Designing a nanobody against a YD repeat-containing protein

The target is a YD repeat-containing protein from Pseudomonadota, possibly just one domain of it. The binder is a 120-residue nanobody, and its site is a patch of target strands and loops.

Target sequence: MAEEPSGTCRYFVTYSGVKLPLRLLNELDASQLENRNTYFRGYFDDQDHLVKLQKIVYSEIEMEHRYTYQSDGRLKHAEIIDAEGEVTAMAFD

Starting nanobody: QVQLQESGGGLVQPGGSLRLSCAASGSISSFDALGWYRQDPGKGRELVALILGEDTTGYAGSVKGRFTISRDNAKNTVYLEMSSLKPEDTAVYYCNAGREVSPTHNEYFWGQGTQVTVSS

The two are predicted to dock like this:
């Protein structure tokens, strides 16, 4: 069950890489969002780990990932939610 | 440029086992992510298992404990060992490989798929 993150909400143009968690790139400030139909919204915890990302297209969530981490910072769990709302939960060792 | 070819699918009874293979035409050690997806007719592809980097593995909850992903870099092959198969596992299984070429450019490669059918 997803919780609303308590950390920092930041905005980005895109992501890079093929591994999980995805690496968000080209951070945007609030004024740069006003004229954008497509961007990424990222939520970060107090250790600057990405805990949720959302791809926003025309105000709709097209893709969402949720991440949890081991105490040493390694990825523990990921939920991958597609545009239709189908959830794939992945567990990592 | 890299080609992936799956094999090892087939018809099996519930509770049975299969081993899928994904042969790559080039080195798989260059990929940052290797994985298996599956697809029912009329549905999107579902992520089943991943290798991230060299040895970090992840599994969908529906297959964890029953499926094992592995790779053999010398043979440029990725495997999916499937056991305790259920009718719900019936799907076309696809091998996928991905790598970061630059911060703004990723490459992804897909195989043609191999059918797995689990029926009593």
């Amino acid at each position: 069950m997803a919780e609303e993150p308590s950390g920092t909400c930041r905005y980005f143009v895109t992501y890079s890489g093929v591994k999980l968690p995805l690496r968000l790139l080209n951070e945007l400030d609030a004024s740069q969002l006003e004229n954008r139909n497509t961007y990424f919204r990222g939520y970060f915890d107090d250790q600057d780990h990405l805990v949720k990302l959302q791809k926003i297209v025309y105000s709709e969530i097209e893709m969402e990932h949720r991440y949890t981490y081991q105490s040493d910072g390694r990825l523990k769990h990921a939920e991958i939610i597609d545009a239709e709302g189908e959830v794939t939960a992945m567990a990592f060792d | 440029q890299v080609q992936l070819q799956e094999s090892g699918g087939g018809l099996v009874q519930p509770g049975g086992s299969l081993r899928l293979s994904c042969a790559a035409s080039g080195s798989i050690s260059s990929f940052d992510a290797l994985g298996w997806y599956r697809q029912d007719p009329g549905k999107g592809r579902e992520l089943v298992a991943l290798i991230l980097g060299e040895d970090t593995t992840g599994y969908a909850g529906s297959v964890k404990g029953r499926f094992t992903i592995s790779r053999d870099n010398a043979k440029n092959t990725v495997y999916l060992e499937m056991s305790s198969l259920k009718p719900e596992d019936t799907a076309v299984y696809y091998c996928n490989a991905g790598r970061e070429v630059s911060p703004t450019h990723n490459e992804y490669f897909w195989g043609q798929g191999t059918q797995v059918t689990v029926s009593s």

Residues are numbered sequentially along each chain, not by an antibody scheme. All structures and outcomes here are computed, and real binding may differ.

At the start, the binder's CDR2 and adjacent framework run alongside target A89 to D93, pairing backbone to backbone, while CDR1 and CDR3 meet the target around S16 to K19 and R23. Each step makes one or two swaps in the parent, the best design so far, and is judged against it.

Step 1. Would L50W+G53V be worth keeping for binding?

Prediction: No, binding declines sharply. In the parent, CDR2 residue L50 rests against target M90 and F92, and G53 grazes target K19. The variant cannot be placed reliably on the target. Both swaps add bulk, so crowding is plausible, but either could be responsible.

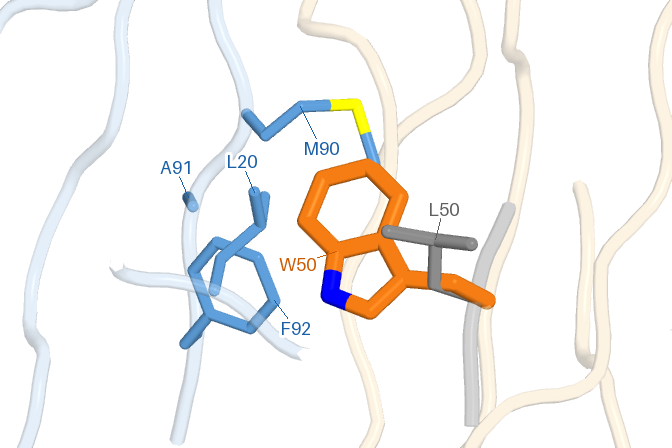
L50W laid onto the parent's pose near target L20, M90, A91 and F92, with the old side chain gray, the new one orange and target residues blue. Throughout, dashed lines are the polar contacts of just the one model drawn; the discussion ignores those that don't recur across predictions.

Step 2. How does T57S+G98R compare with the parent in affinity?

Prediction: It falls far short, with no dependable bound structure. Binder T57 in CDR2 pairs with target D93 through its backbone, which serine could also do. G98 in CDR3 lies just within reach of target V18. Replacing it with a long, charged arginine is the more drastic change, though this pair cannot settle the blame.

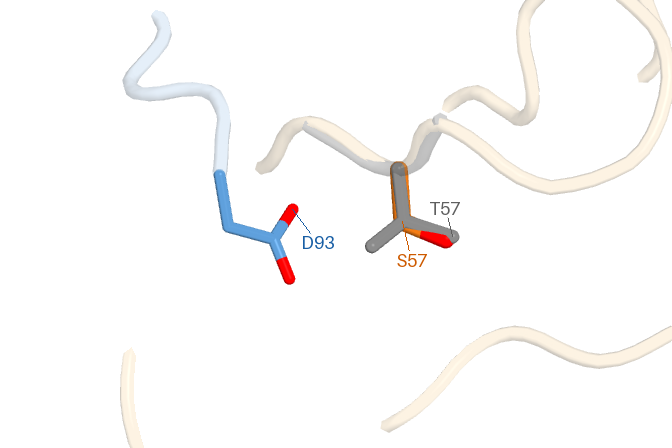
T57S laid onto the parent's pose beside target D93.

Step 3. How does T104Q+Y108L alter the interaction with the target?

Prediction: It leaves the interaction about the same. In CDR3, position 104 trades a faint contact with target S16 for one with target N26. Y108 lies against target V18, whereas leucine finds no lasting partner, so that ring seems dispensable here. The parent stays.

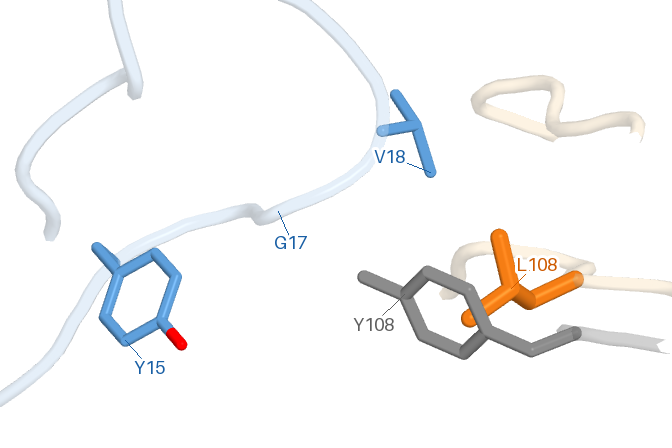
Y108L near target Y15, G17 and V18.

Step 4. Is binding diminished in the R99S+P103L variant?

Prediction: Yes, diminished. Both positions are in CDR3. Serine 99 brushes target V18 as arginine does, and leucine 103 keeps proline's backbone hydrogen bond to target S16. The contacts do not explain the decline.

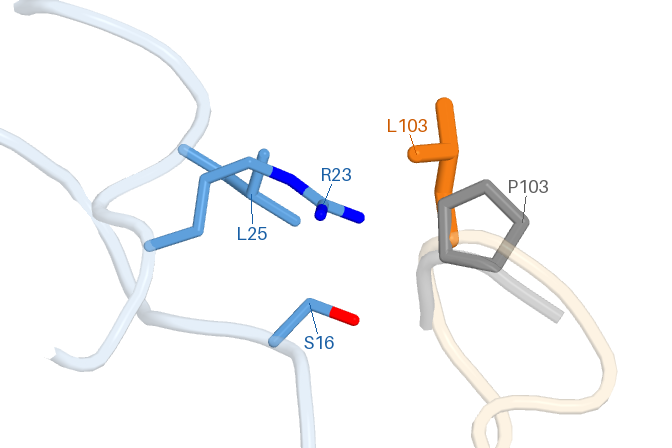
P103L near target S16, R23 and L25.

Step 5. If L50P+G98Y were adopted, would binding benefit?

Prediction: No, it declines steeply, and the complex has no trustworthy arrangement. Proline removes the leucine that meets target M90 and F92 and may distort the binder's strand. Tyrosine puts a large ring where glycine sits near target V18. Either could be enough.

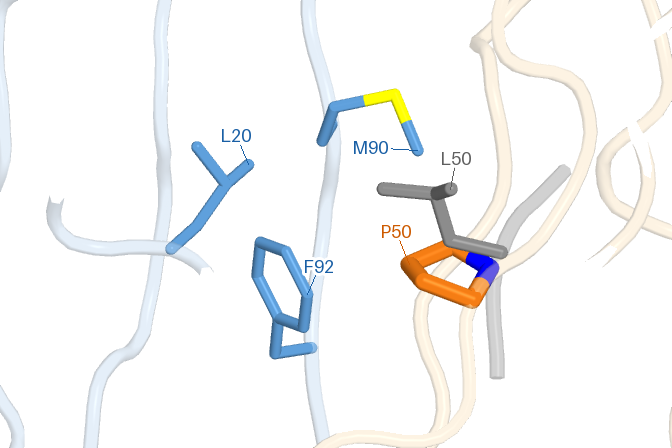
L50P laid onto the parent's pose near target L20, M90 and F92.

Step 6. How does G98L compare with the parent in affinity?

Prediction: It falls far short. This swap alone leaves the binder without a reliable placement. Glycine hardly contacts target V18, but its value may lie in taking up little room or in letting CDR3 bend. Trouble at 98 could also account for steps 2 and 5.

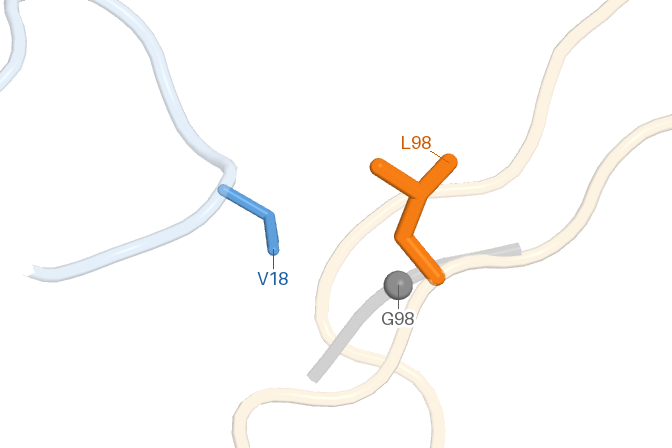
G98L laid onto the parent's pose beside target V18.

Step 7. What does F31M do to the interaction?

Prediction: It leaves it essentially unaltered. Neither phenylalanine nor methionine at this CDR1 position keeps a steady hold on the target, and the parent is retained.

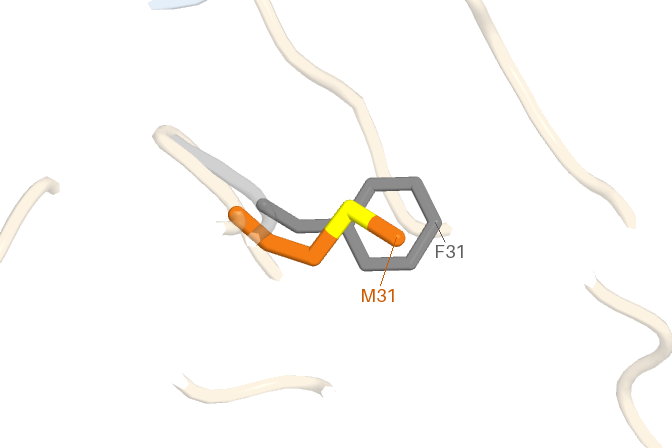
F31M, with no target residue close enough to draw.

Step 8. Is binding diminished with G98I?

Prediction: Yes, greatly, and again no convincing complex forms. Isoleucine might seem a natural hydrophobic partner for target V18, but it fares like leucine. The likely problem is bulk itself, whatever its shape.

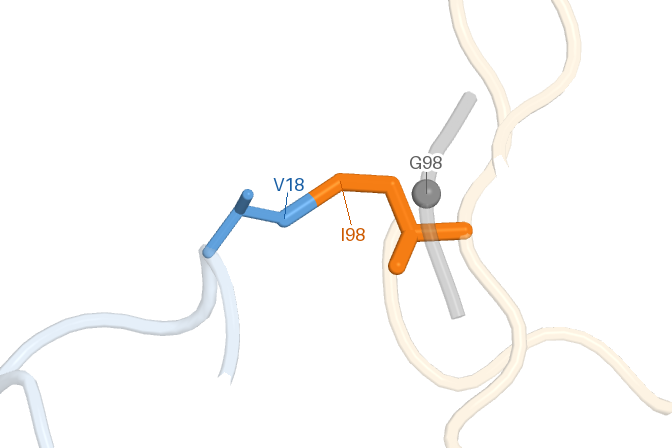
G98I laid onto the parent's pose beside target V18.

Step 9. Would T57Y be worth keeping?

Prediction: Not especially; binding barely changes. Tyrosine preserves threonine's backbone hydrogen bond with target D93 and adds no contact. A bond between main chains can survive a very different side chain.

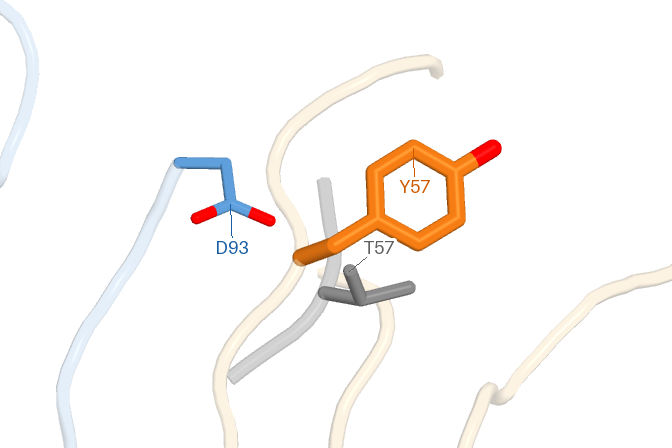
T57Y beside target D93.

Step 10. How does T56Y compare with the parent in affinity?

Prediction: It outperforms the parent. Threonine at this CDR2 position reaches only target F92. Tyrosine lies against target R74, L75, F92 and D93, and hydrogen bonds to target Q70 and the backbone of target L75. A ring with a polar tip seems well matched to this partly greasy, partly polar niche.

Elsewhere, binder A33 gains target K19, while binder D32 lets go of target V18 and K19 and binder L50 loses target M90. T56Y is carried into the new parent.

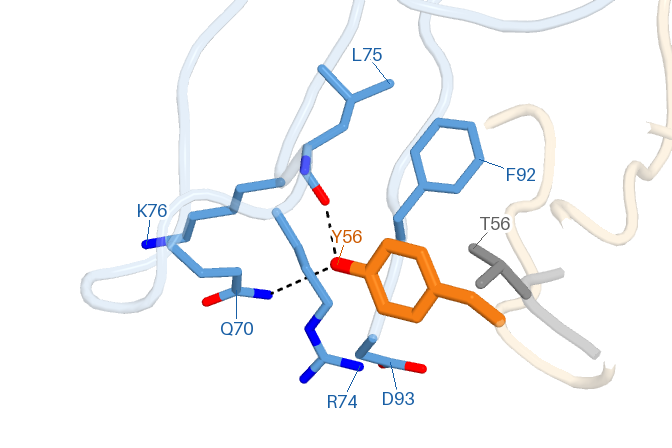
T56Y among target Q70, R74, L75, K76, F92 and D93.

Step 11. With Y56 in place, how does F31M alter the interaction?

Prediction: The interaction is enhanced. Position 31 still has no steady target partner before or after, so contacts cannot explain why this differs from step 7. An indirect effect on CDR1 is possible. F31M joins T56Y in the parent.

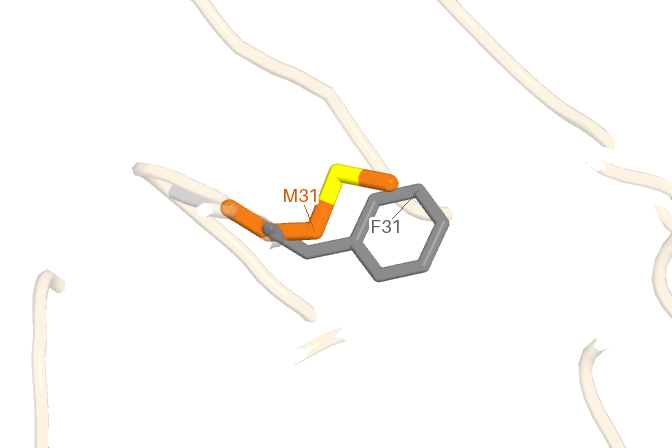
F31M in the Y56 design, with no target residue close enough to draw.

Step 12. Is binding diminished with G58V?

Prediction: Yes, severely, and the bound position becomes uncertain. G58 lightly contacts target M90, A91 and F92, between binder residues 57 and 59, which both pair with the target's backbone. A branched side chain may hold the two chains apart.

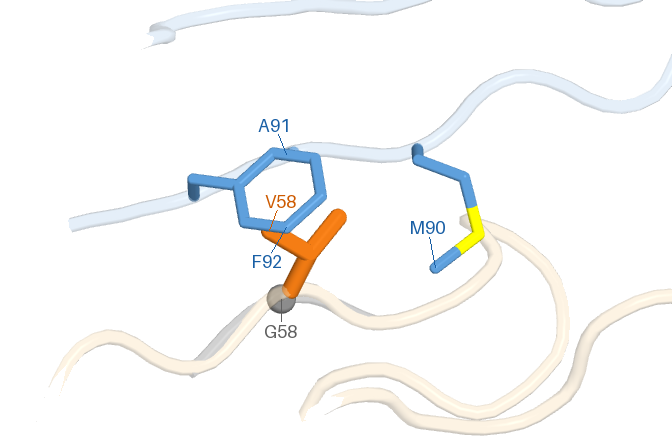
G58V laid onto the parent's pose near target M90, A91 and F92.

Step 13. If Y56M were adopted, would it help binding?

Prediction: No, binding declines sharply. Methionine keeps target L75 and F92 but gives up target R74, D93 and both hydrogen bonds. Binder D32 and A33 settle back toward target V18, while binder L50 loses target L20 and binder E100 loses target V18. Hydrophobic contact alone appears insufficient.

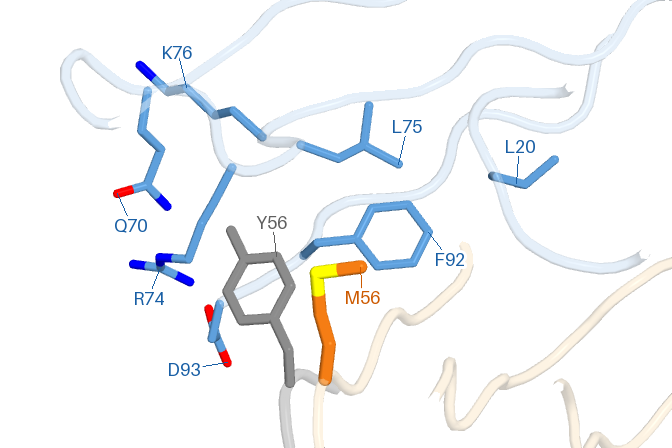
Y56M among target L20, Q70, R74, L75, F92 and D93.

Step 14. How does Y56F compare with the parent in affinity?

Prediction: It falls far short. Phenylalanine still lies against target R74, L75, F92 and D93, but the hydrogen bonds to target Q70 and L75 vanish, and the CDR1 contacts shift as with methionine. Only a hydroxyl has been removed, which strongly suggests that its bonds matter.

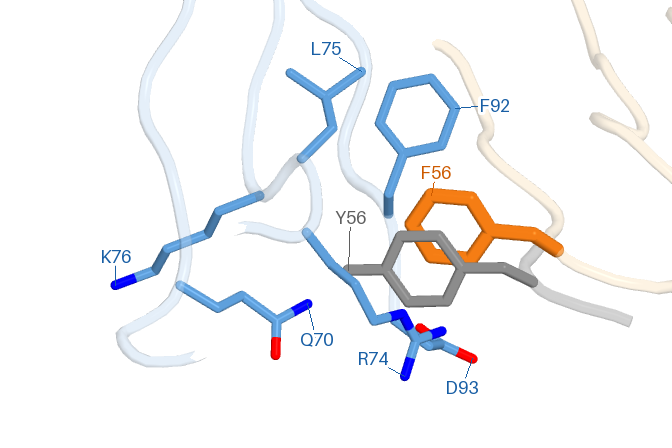
Y56F among target Q70, R74, L75, F92 and D93.

Step 15. What does Y56N do to the interaction?

Prediction: The interaction is greatly diminished. Of tyrosine's partners, asparagine retains only target F92, and binder E100 loses its contacts with target S16 and V18. Asparagine can form hydrogen bonds but is probably too short to make these ones. The niche seems to need reach as well as polarity.

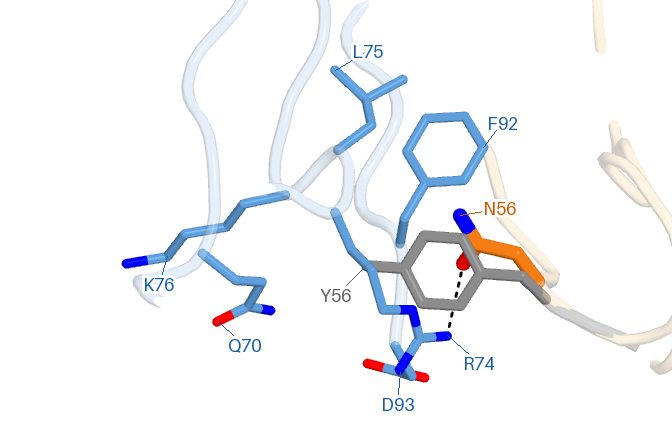
Y56N among target Q70, R74, L75, F92 and D93.

Step 16. Is binding diminished with Y59N+R99F?

Prediction: Yes, diminished. Asparagine at CDR2 position 59 keeps tyrosine's backbone bond to target A91, and phenylalanine 99 skims target V18 as arginine does. Binder E100 loses target V18, but the cause remains unclear. As in step 4, R99 is replaced, though not alone.

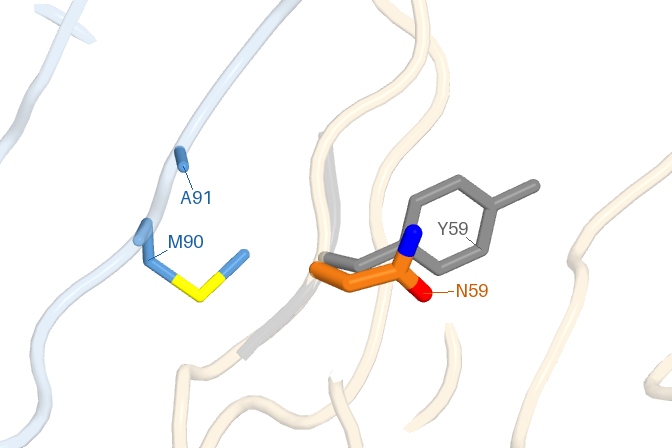
Y59N beside target M90 and A91.

Step 17. Would P103L on its own be worth keeping?

Prediction: Not especially; binding hardly moves. In this parent, proline grazes target R23 and L25, and leucine only target L25. Such tolerance casts suspicion on R99S in step 4, although the parent has since changed. The swap is not kept.

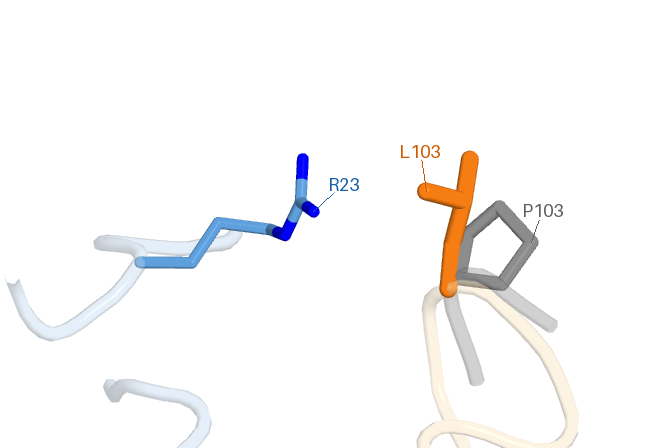
P103L near target R23.

Step 18. How does Y59R+N106D compare with the parent in affinity?

Prediction: It outperforms the parent. Arginine 59 keeps the main-chain pairing with target A91, adds another hydrogen bond to that backbone and forms a salt bridge with target D93. In CDR3, aspartate 106 hydrogen bonds to target S16 and lies against target V18, just as asparagine does.

Binder E100 also gains a salt bridge with target K19, binder D32 regains target K19, and binder A33 regains target V18. Better charge matching is a reasonable inference, but neither swap can be credited alone. Both are carried forward.

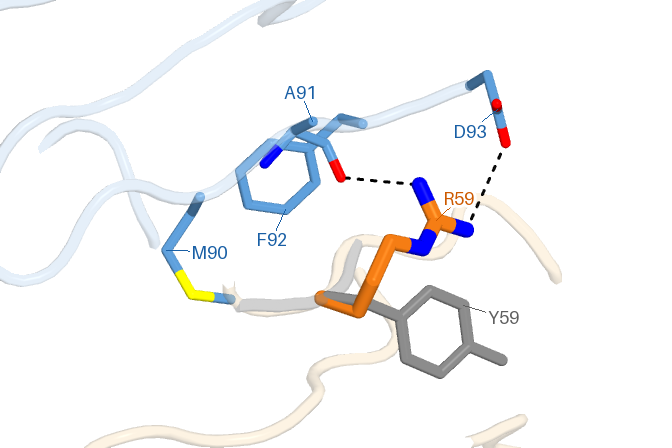
Y59R beside target M90, A91, F92 and D93.

Step 19. How does G58A alter the interaction?

Prediction: The interaction is greatly diminished, with no reliable bound structure. Even a methyl group seems too much where glycine approaches target M90, A91 and F92. Together with G58V, this suggests either a very tight fit or a backbone shape that needs glycine.

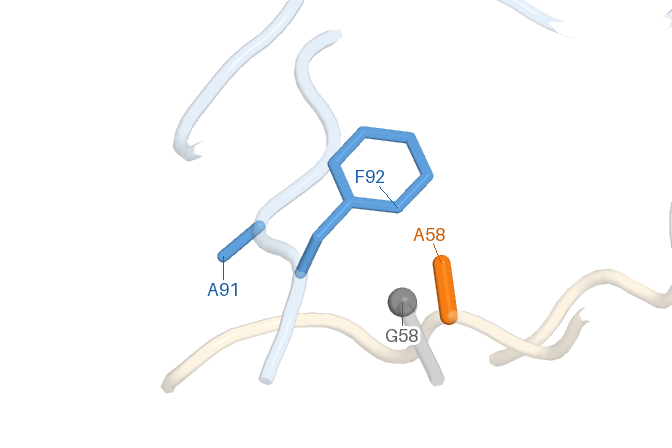
G58A laid onto the parent's pose near target A91 and F92.

The best design overall comes from step 18 and carries F31M+T56Y+Y59R+N106D. It is predicted to bind far better than the start, with a confidently modelled interface.

Final nanobody: QVQLQESGGGLVQPGGSLRLSCAASGSISSMDALGWYRQDPGKGRELVALILGEDYTGRAGSVKGRFTISRDNAKNTVYLEMSSLKPEDTAVYYCNAGREVSPTHDEYFWGQGTQVTVSS

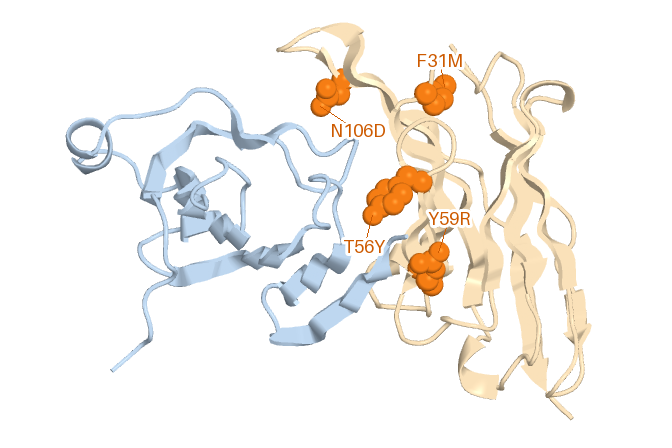
The final complex, with the target pale blue, the binder pale orange and the side chains that differ from the start as orange spheres.

The predictions favor a binder whose residues 57, 59 and 61 pair with the backbone of target D93, A91 and A89, with glycine at binder 58. Hydrophobic binder residues L47, L50 and L52 together cover target L20, M90 and F92. The clearest side-chain preference is tyrosine at binder 56, whose ring lies against target R74, L75 and F92 while its hydroxyl appears to link target Q70 and the L75 backbone.

They also favor complementary charges, with binder R59 facing target D93 and binder E100 facing target K19 and R23. R59 is supported only together with D106, which bonds to target S16. Methionine at binder 31 helps once Y56 is present, for reasons the contacts do not show. Binder positions 57, 103, 104 and 108 appear more forgiving.

The changes to avoid, by these predictions, are a side chain at binder 58, bulk at binder 98, and replacements for Y56 that lack its reach or its hydroxyl. Binder L50 and R99 are safest left alone, though the evidence for both comes only from paired swaps.